User: The target is a GYD domain-containing protein: MAIYCIKIKYTKEAIKGMMEEGIDRADAMRSLSKALGGKLLAFYGMVGQHYHVMAISEVPEYANLSAGIVTAMMANTLEDYKVIPLYESSDITKVSAMYKEVMSSYKRPGKLIS

The starting antibody Fv is: VH: QVQLQESGPGLVKPSETLSLTCTVSGFSMSEFDFHWVRQAPGKGLEWLGVINELGKTYYNTPFTSRLTISVDTSKNQFSLKLSSVTAADTAVYYCARAFWSLFHHWGQGTLVTVSS VL: EIVLTQSPDFQSVTPKEKVTITCRASQSIEEELHWYQQKPDQSPKLLIKHASTLYSGIPSRFSGSGSGTDFTLTINSLEAEDAATYYCQQDLNYEATFGQGTKLEIK

This is the structural model for those sequences.
């Protein structure tokens, strides 16, 4: 499972529909996440930002997320979006271990041995 | 303004097919899942099945051989067919709109009686 | 299949009392549990979504809690209009299941 933060700017048409019906879009995102084989972890509105909402979802892989984005684009709900891959904070221990292994193997570009 | 309304015959003979239609209004059918739920007189709620936003159906296991759910978006309708009915299928039938199976809007229900 | 068991089946209650209804799942359903109110001759009405989130327009005297297998619906000061049957329902997968219901009556 891979985790992504998705920032979404809705079209004017989508905002109008939300205001008229009063739908909590977190429920729609939760449903879409489940349909893609994943799970919605967090969903928040953002005040005074270019993007209107921020979601954190886990999905099996990036292709599942991309299918969700295309689905929303074809429904004319997305004006703009940004995808940010995330990792669990506990994965820093793996990153540290890998850094230590890579450090010994990395050849610095342009460095001469004096 | 969101409305769901069940329609169909209130009386069905045993062994025949129960057929109901849910007409929706006040919203676009896209992005929602549409369900059928029933309630036998004096009993609890029983989920029958769903047609999801991608057009795929899932049926409650006891009904998989008898149940068909379909959608006609051009008519703002989705439908239920339950074949080979018996007196045990007598119930109030509800249609519902959902995200997944979170039922935020329900029709008013229609009683269907299976009797000779 | 995921079975939901509610307790109690029936409770006669006095107005302004605190009422607690429980729902136990046969396996973990995380927070994917919802509560509905059904008054006589009416359709069910969503009260609480995802274990603890109050649905729009529902009075604040209703609250929900729990995760995993054990869930609770609480009415913190019962009003006469709260006489109804209450159902828990899970949607971990599309295949929804309902508890058997809890009927509340006013003394």

Model: All structures and binding effects described here come from computational prediction, not laboratory measurement.

User: I number each chain sequentially, marking heavy and light residues H: and L: and leaving target residues bare. H:F32 rests against I23, and L:H50 hydrogen-bonds to R30. How does the mutant H:F32S with L:H50D fare?

Model: It is predicted to fare better and becomes the template. H:S32 has no steady contact, while L:D50 forms a salt bridge with R30 despite lying near D27. Aspartate may suit R30 better than histidine does, but neither substitution is tested alone.

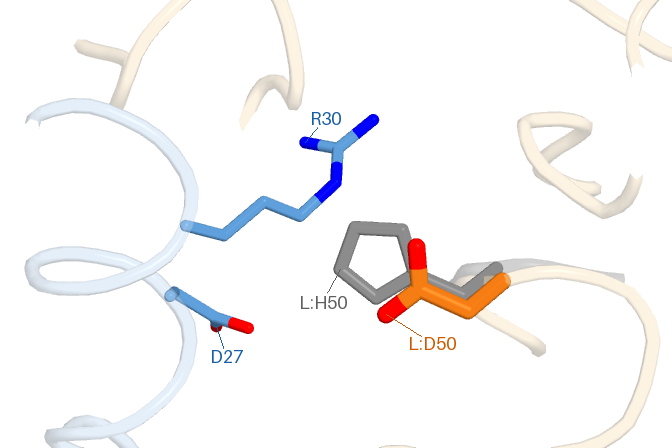
L:H50D beside D27 and R30, with the old side chain gray, the new orange and target residues blue. Only one of the repeated predictions is pictured each time, with dashes for its possible hydrogen bonds; the discussion ignores those that don't recur across predictions.

User: Evaluate H:W100E with L:E32D. The tryptophan covers S31, K34 and A35; the glutamate pairs with R30 and K34.

Model: A far worse binder, by prediction. No reliable pose emerges; losing the aromatic cover on this helix may be responsible.

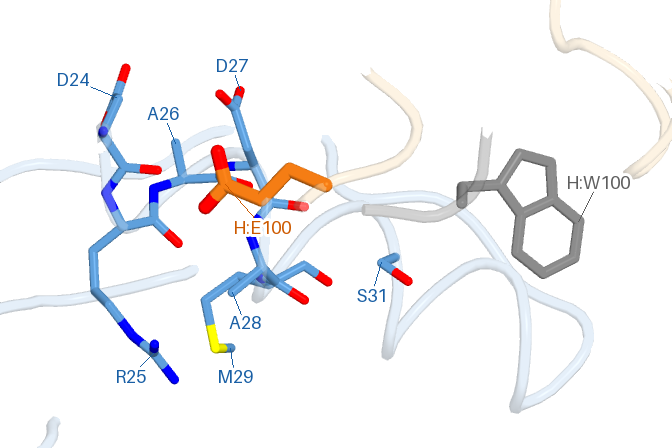
H:W100E laid onto the template's pose, near D27, A28 and S31.

User: H:E53 has no steady target contact. Would H:E53L improve the binder?

Model: Probably, yes, and it is carried forward. Modelled H:L53 also lacks a steady partner, though H:D33 gains a hydrogen bond to S31. Direct contacts don't explain the improvement.

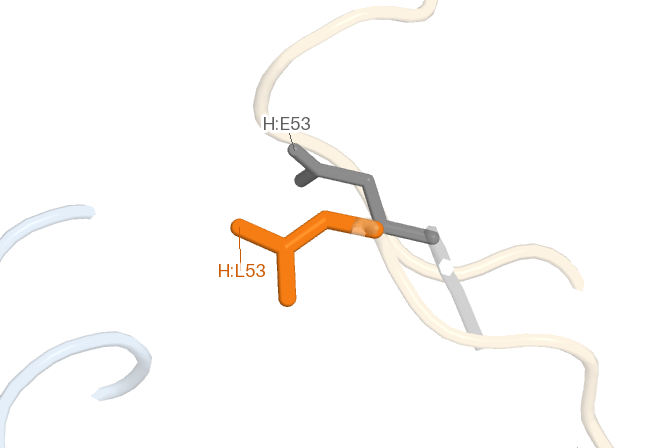
H:E53L, with no target residue close enough to draw.

User: How do H:S32F, H:W100F and L:E32D fare together? H:S32 lacks a partner, H:W100 covers S31, K34 and A35, and L:E32 pairs with R30 and K34.

Model: Better in the prediction, making this the template. H:F32 regains I23, H:F100 keeps S31 and K34, and L:D32 retains both salt bridges. H:S30 now reaches A75, and H:L53 reaches T71. The broader contact may help, but no single substitution earns the credit.

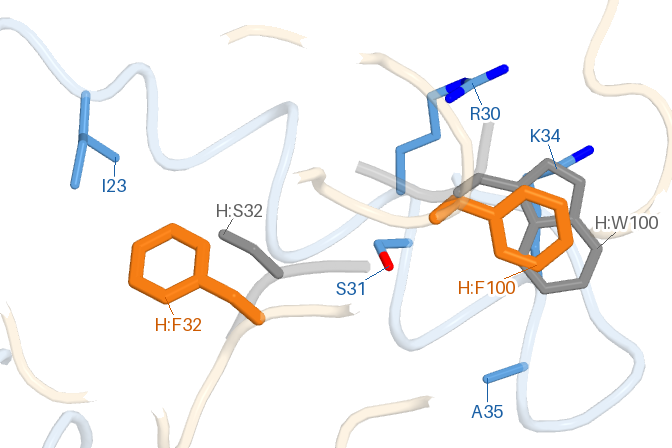
H:W100F and H:S32F with I23, S31, K34 and A35.

User: Evaluate H:F99L, where the ring lies against I23, D27, A28 and S31.

Model: A worse predicted binder. Leucine keeps only D27 and A28, and the A75 and T71 contacts disappear. It seems too small to span this patch.

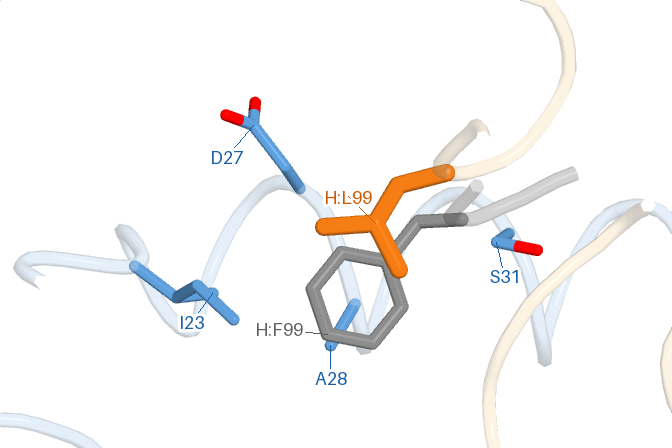
H:F99L with I23, D27, A28 and S31.

User: Would H:L53R, H:L102R and L:D50E help? The current residues meet T71, D27 and R30, respectively.

Model: Probably not; predicted binding is far worse. H:R53 hydrogen-bonds to A28 and S31, H:R102 pairs with D27, and L:E50 keeps R30. However, H:R102 sits near the positive R30, and H:D33 and H:F100 lose their bonds to S31, which may outweigh the gains.

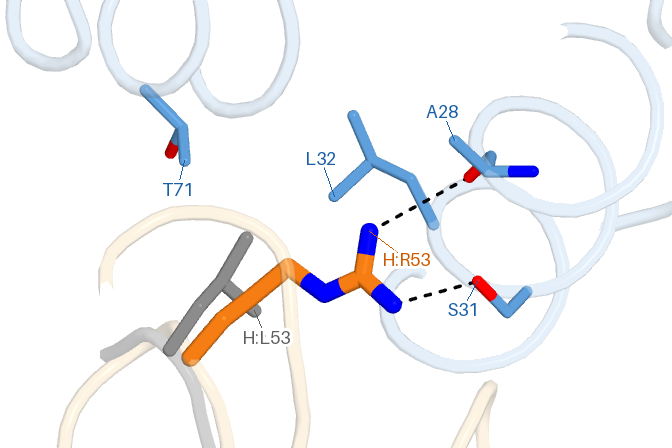
H:L53R with A28, S31, L32 and T71.

User: H:F100 contacts S31 and K34, L:D91 engages R30 and K34, and L:Y94 touches A35. How does H:F100H with L:D91N and L:Y94L fare?

Model: Far worse, as modelled. Histidine preserves the contacts, but L:N91 only grazes K34 and L:L94 leaves A35. The light-chain losses, including a salt bridge to R30, are plausible causes.

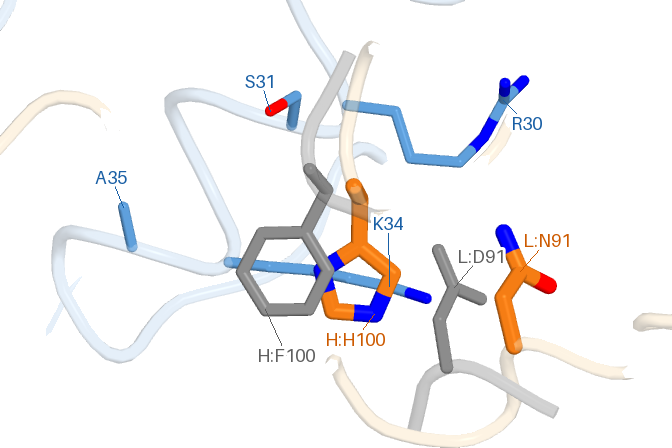
H:F100H and L:D91N with R30, S31, K34 and A35.

User: Evaluate H:F99Y with L:D91E. The phenylalanine spans I23, D27, A28 and S31; the aspartate engages R30 and K34.

Model: A far worse computed binder. Tyrosine adds a hydrogen bond to R25 but loses S31, and L:E91 loses the R30 salt bridge. Either longer side chain may disturb a close fit.

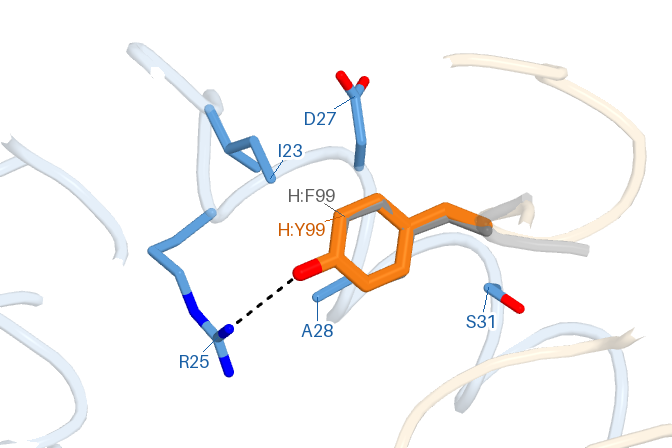
H:F99Y with I23, R25, D27, A28 and S31.

User: Starting from those same contacts, would H:F99H with L:D91W improve things?

Model: Probably not; the prediction looks far worse and gives no dependable pose. A more polar ring at H:99 and bulk replacing the acid near R30 could both hurt.

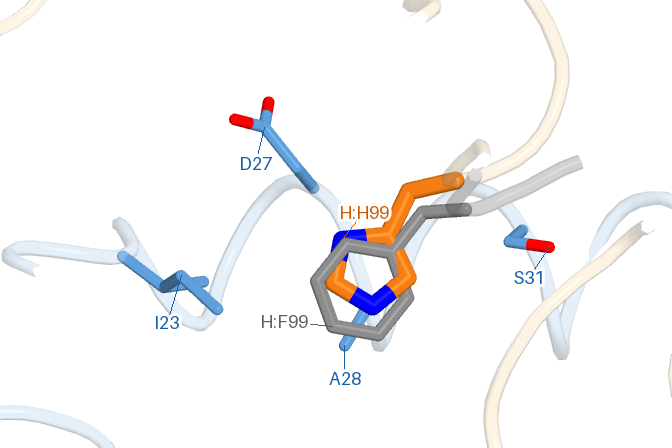
H:F99H with I23, D27, A28 and S31.

User: How do H:F99I, H:L102I and L:D32F fare? H:F99 covers the patch around A28, H:L102 touches D27, and L:D32 pairs with R30 and K34.

Model: They are expected to fare far worse. The binder's placement is uncertain, but phenylalanine cannot form those salt bridges, and the isoleucines may fit poorly.

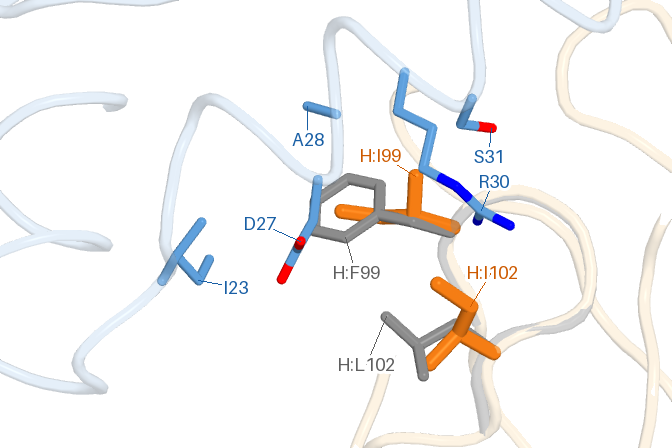
H:F99I and H:L102I laid onto the template's pose, near I23, D27, A28 and R30.

User: Evaluate H:L54D, L:E30D and L:Y94F. H:L54 grazes T71, L:E30 pairs with K39, and L:Y94 touches A35.

Model: Far worse predicted binding. L:D30 keeps the K39 salt bridge, but neither H:D54 nor L:F94 holds a steady contact, and hydrogen bonds to A75 and S31 vanish elsewhere. Several small losses may add up.

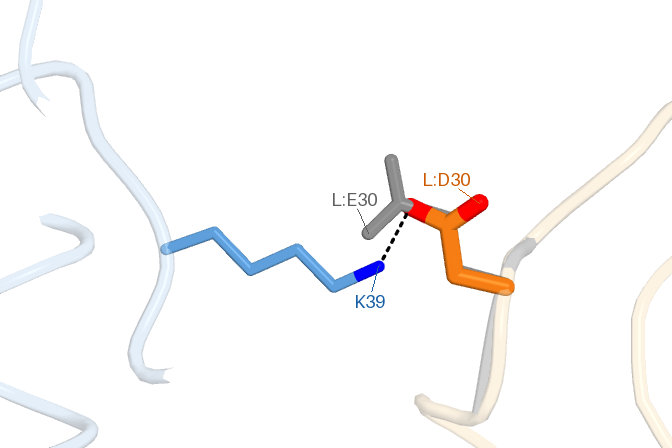
L:E30D beside K39, with the template laid onto the mutant's pose.

User: L:H34 only brushes R30. Would L:H34Y make the binder better?

Model: Probably not; modelled binding is far worse. Tyrosine hydrogen-bonds to R30, but L:D32 loses its K34 salt bridge, and the A75 hydrogen bond and T71 contact go too. The larger ring may shift the binder.

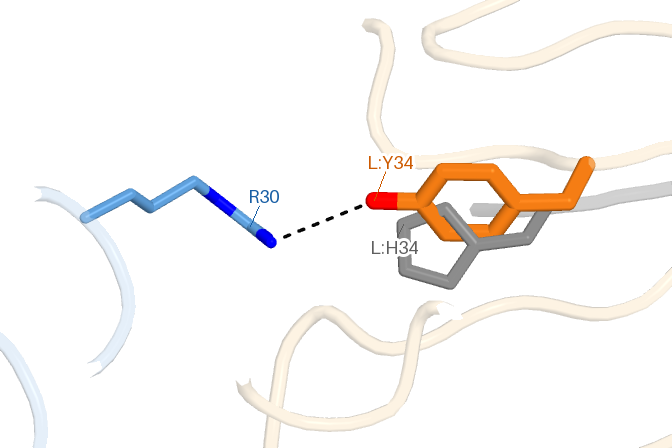
L:H34Y beside R30.

User: How does L:H34F with L:D50I and L:D91E fare? The histidine brushes R30, and both aspartates form salt bridges with it.

Model: Far worse by computation, without a trustworthy pose. Two hydrophobic replacements may leave R30 short of polar partners.

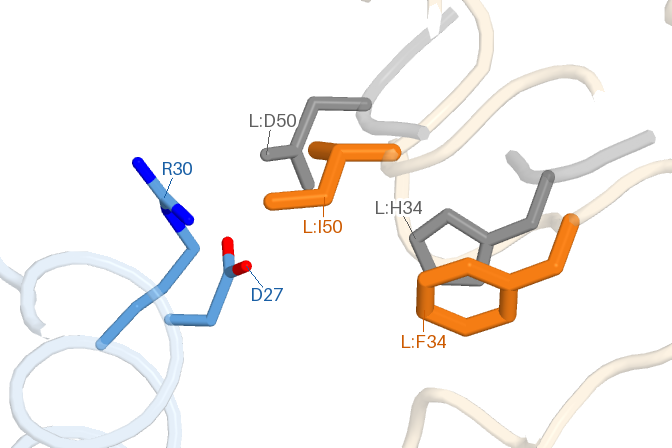
L:D50I and L:H34F with D27 and R30.

User: Evaluate H:F99L, H:F100W and L:D50H. H:F99 spans I23, D27, A28 and S31, H:F100 covers S31 and K34, and L:D50 pairs with R30.

Model: A far worse binder in the model. Tryptophan adds A35, and histidine trades the salt bridge for hydrogen bonds to D27 and R30. Leucine again loses I23 and S31 and, being harmful alone, probably explains part of the drop.

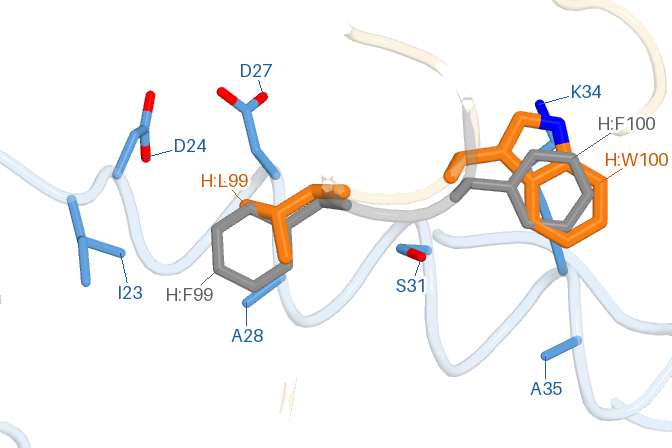
H:F99L and H:F100W with I23, D27, A28, S31, K34 and A35.

User: L:D50 pairs with R30 but lies near the acidic D27. Would L:D50Q help?

Model: Probably not; predicted binding looks about unchanged, so the template stays. Glutamine lies against R30 and hydrogen-bonds to it. Relief from D27's repulsion may offset the lost salt bridge.

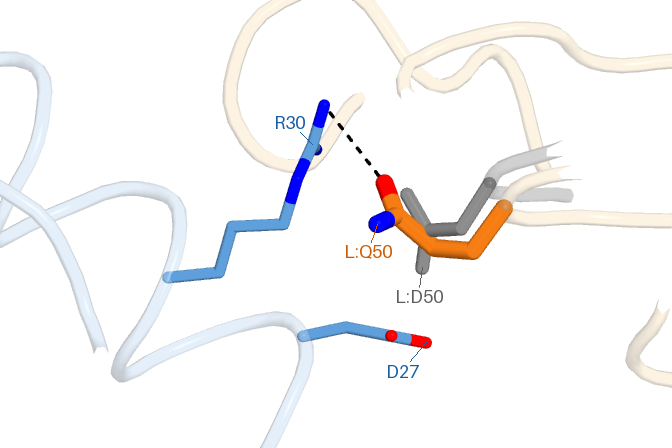
L:D50Q with D27 and R30.

User: How does H:D33T with H:F99K fare? H:D33 hydrogen-bonds to S31, and H:F99 covers the patch around A28.

Model: It is predicted to fare far worse, with no convincing pose. Burying a charge where the ring sat may be costly, as may removing S31's acidic partner.

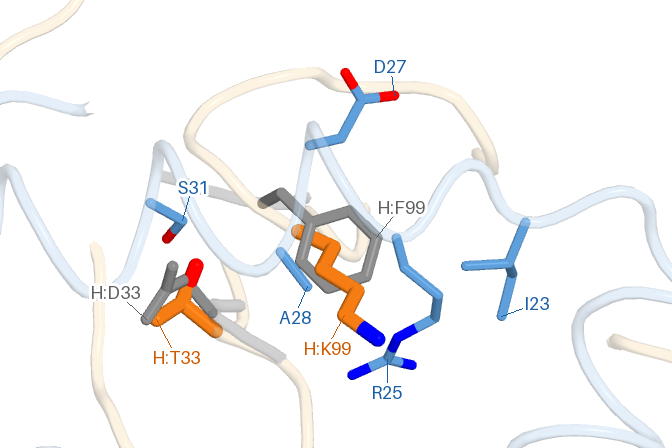
H:F99K and H:D33T laid onto the template's pose, near I23, R25, D27, A28 and S31.

User: Which design ranks best overall?

Model: The mutant carrying H:E53L, H:W100F, L:E32D and L:H50D, with H:F32 restored. Its interface is confidently modelled, and it is predicted to bind far better than the start: VH: QVQLQESGPGLVKPSETLSLTCTVSGFSMSEFDFHWVRQAPGKGLEWLGVINLLGKTYYNTPFTSRLTISVDTSKNQFSLKLSSVTAADTAVYYCARAFFSLFHHWGQGTLVTVSS VL: EIVLTQSPDFQSVTPKEKVTITCRASQSIEEDLHWYQQKPDQSPKLLIKDASTLYSGIPSRFSGSGSGTDFTLTINSLEAEDAATYYCQQDLNYEATFGQGTKLEIK

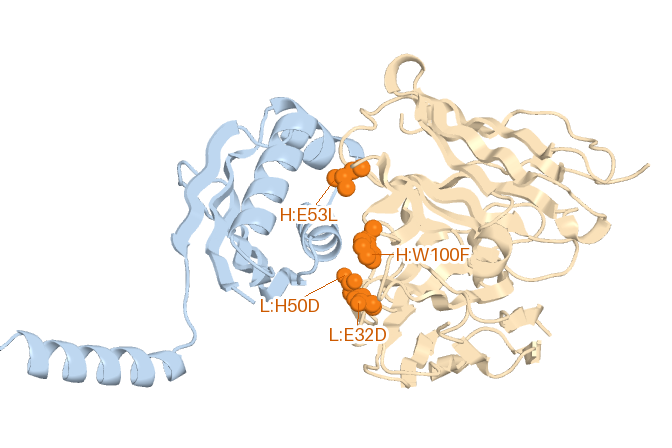
The final complex, target pale blue and binder pale orange, with side chains that differ from the start as orange spheres.

User: What does this target want from a binder?

Model: The predictions favor aromatic rings against the target's helix: phenylalanine at H:99 over I23, D27, A28 and S31, and phenylalanine or tryptophan at H:100 over S31 and K34. They also favor acids at L:32 and L:91 facing R30 and K34, with aspartate or glutamine at L:50. Around this core, the best design pairs L:E30 with K39, H:E31 with R25, H:R97 with E21, and L:K49 with D24 and D27, while H:D33 hydrogen-bonds to S31.

They disfavor shrinking H:F99 to leucine or enlarging L:H34 to tyrosine. Combined substitutions also suggest, less certainly, avoiding charges at H:99 and H:100, replacements of L:D91, and added positive or hydrophobic groups around R30. An extra hydrogen bond is no gain in these predictions when established contacts are lost with it.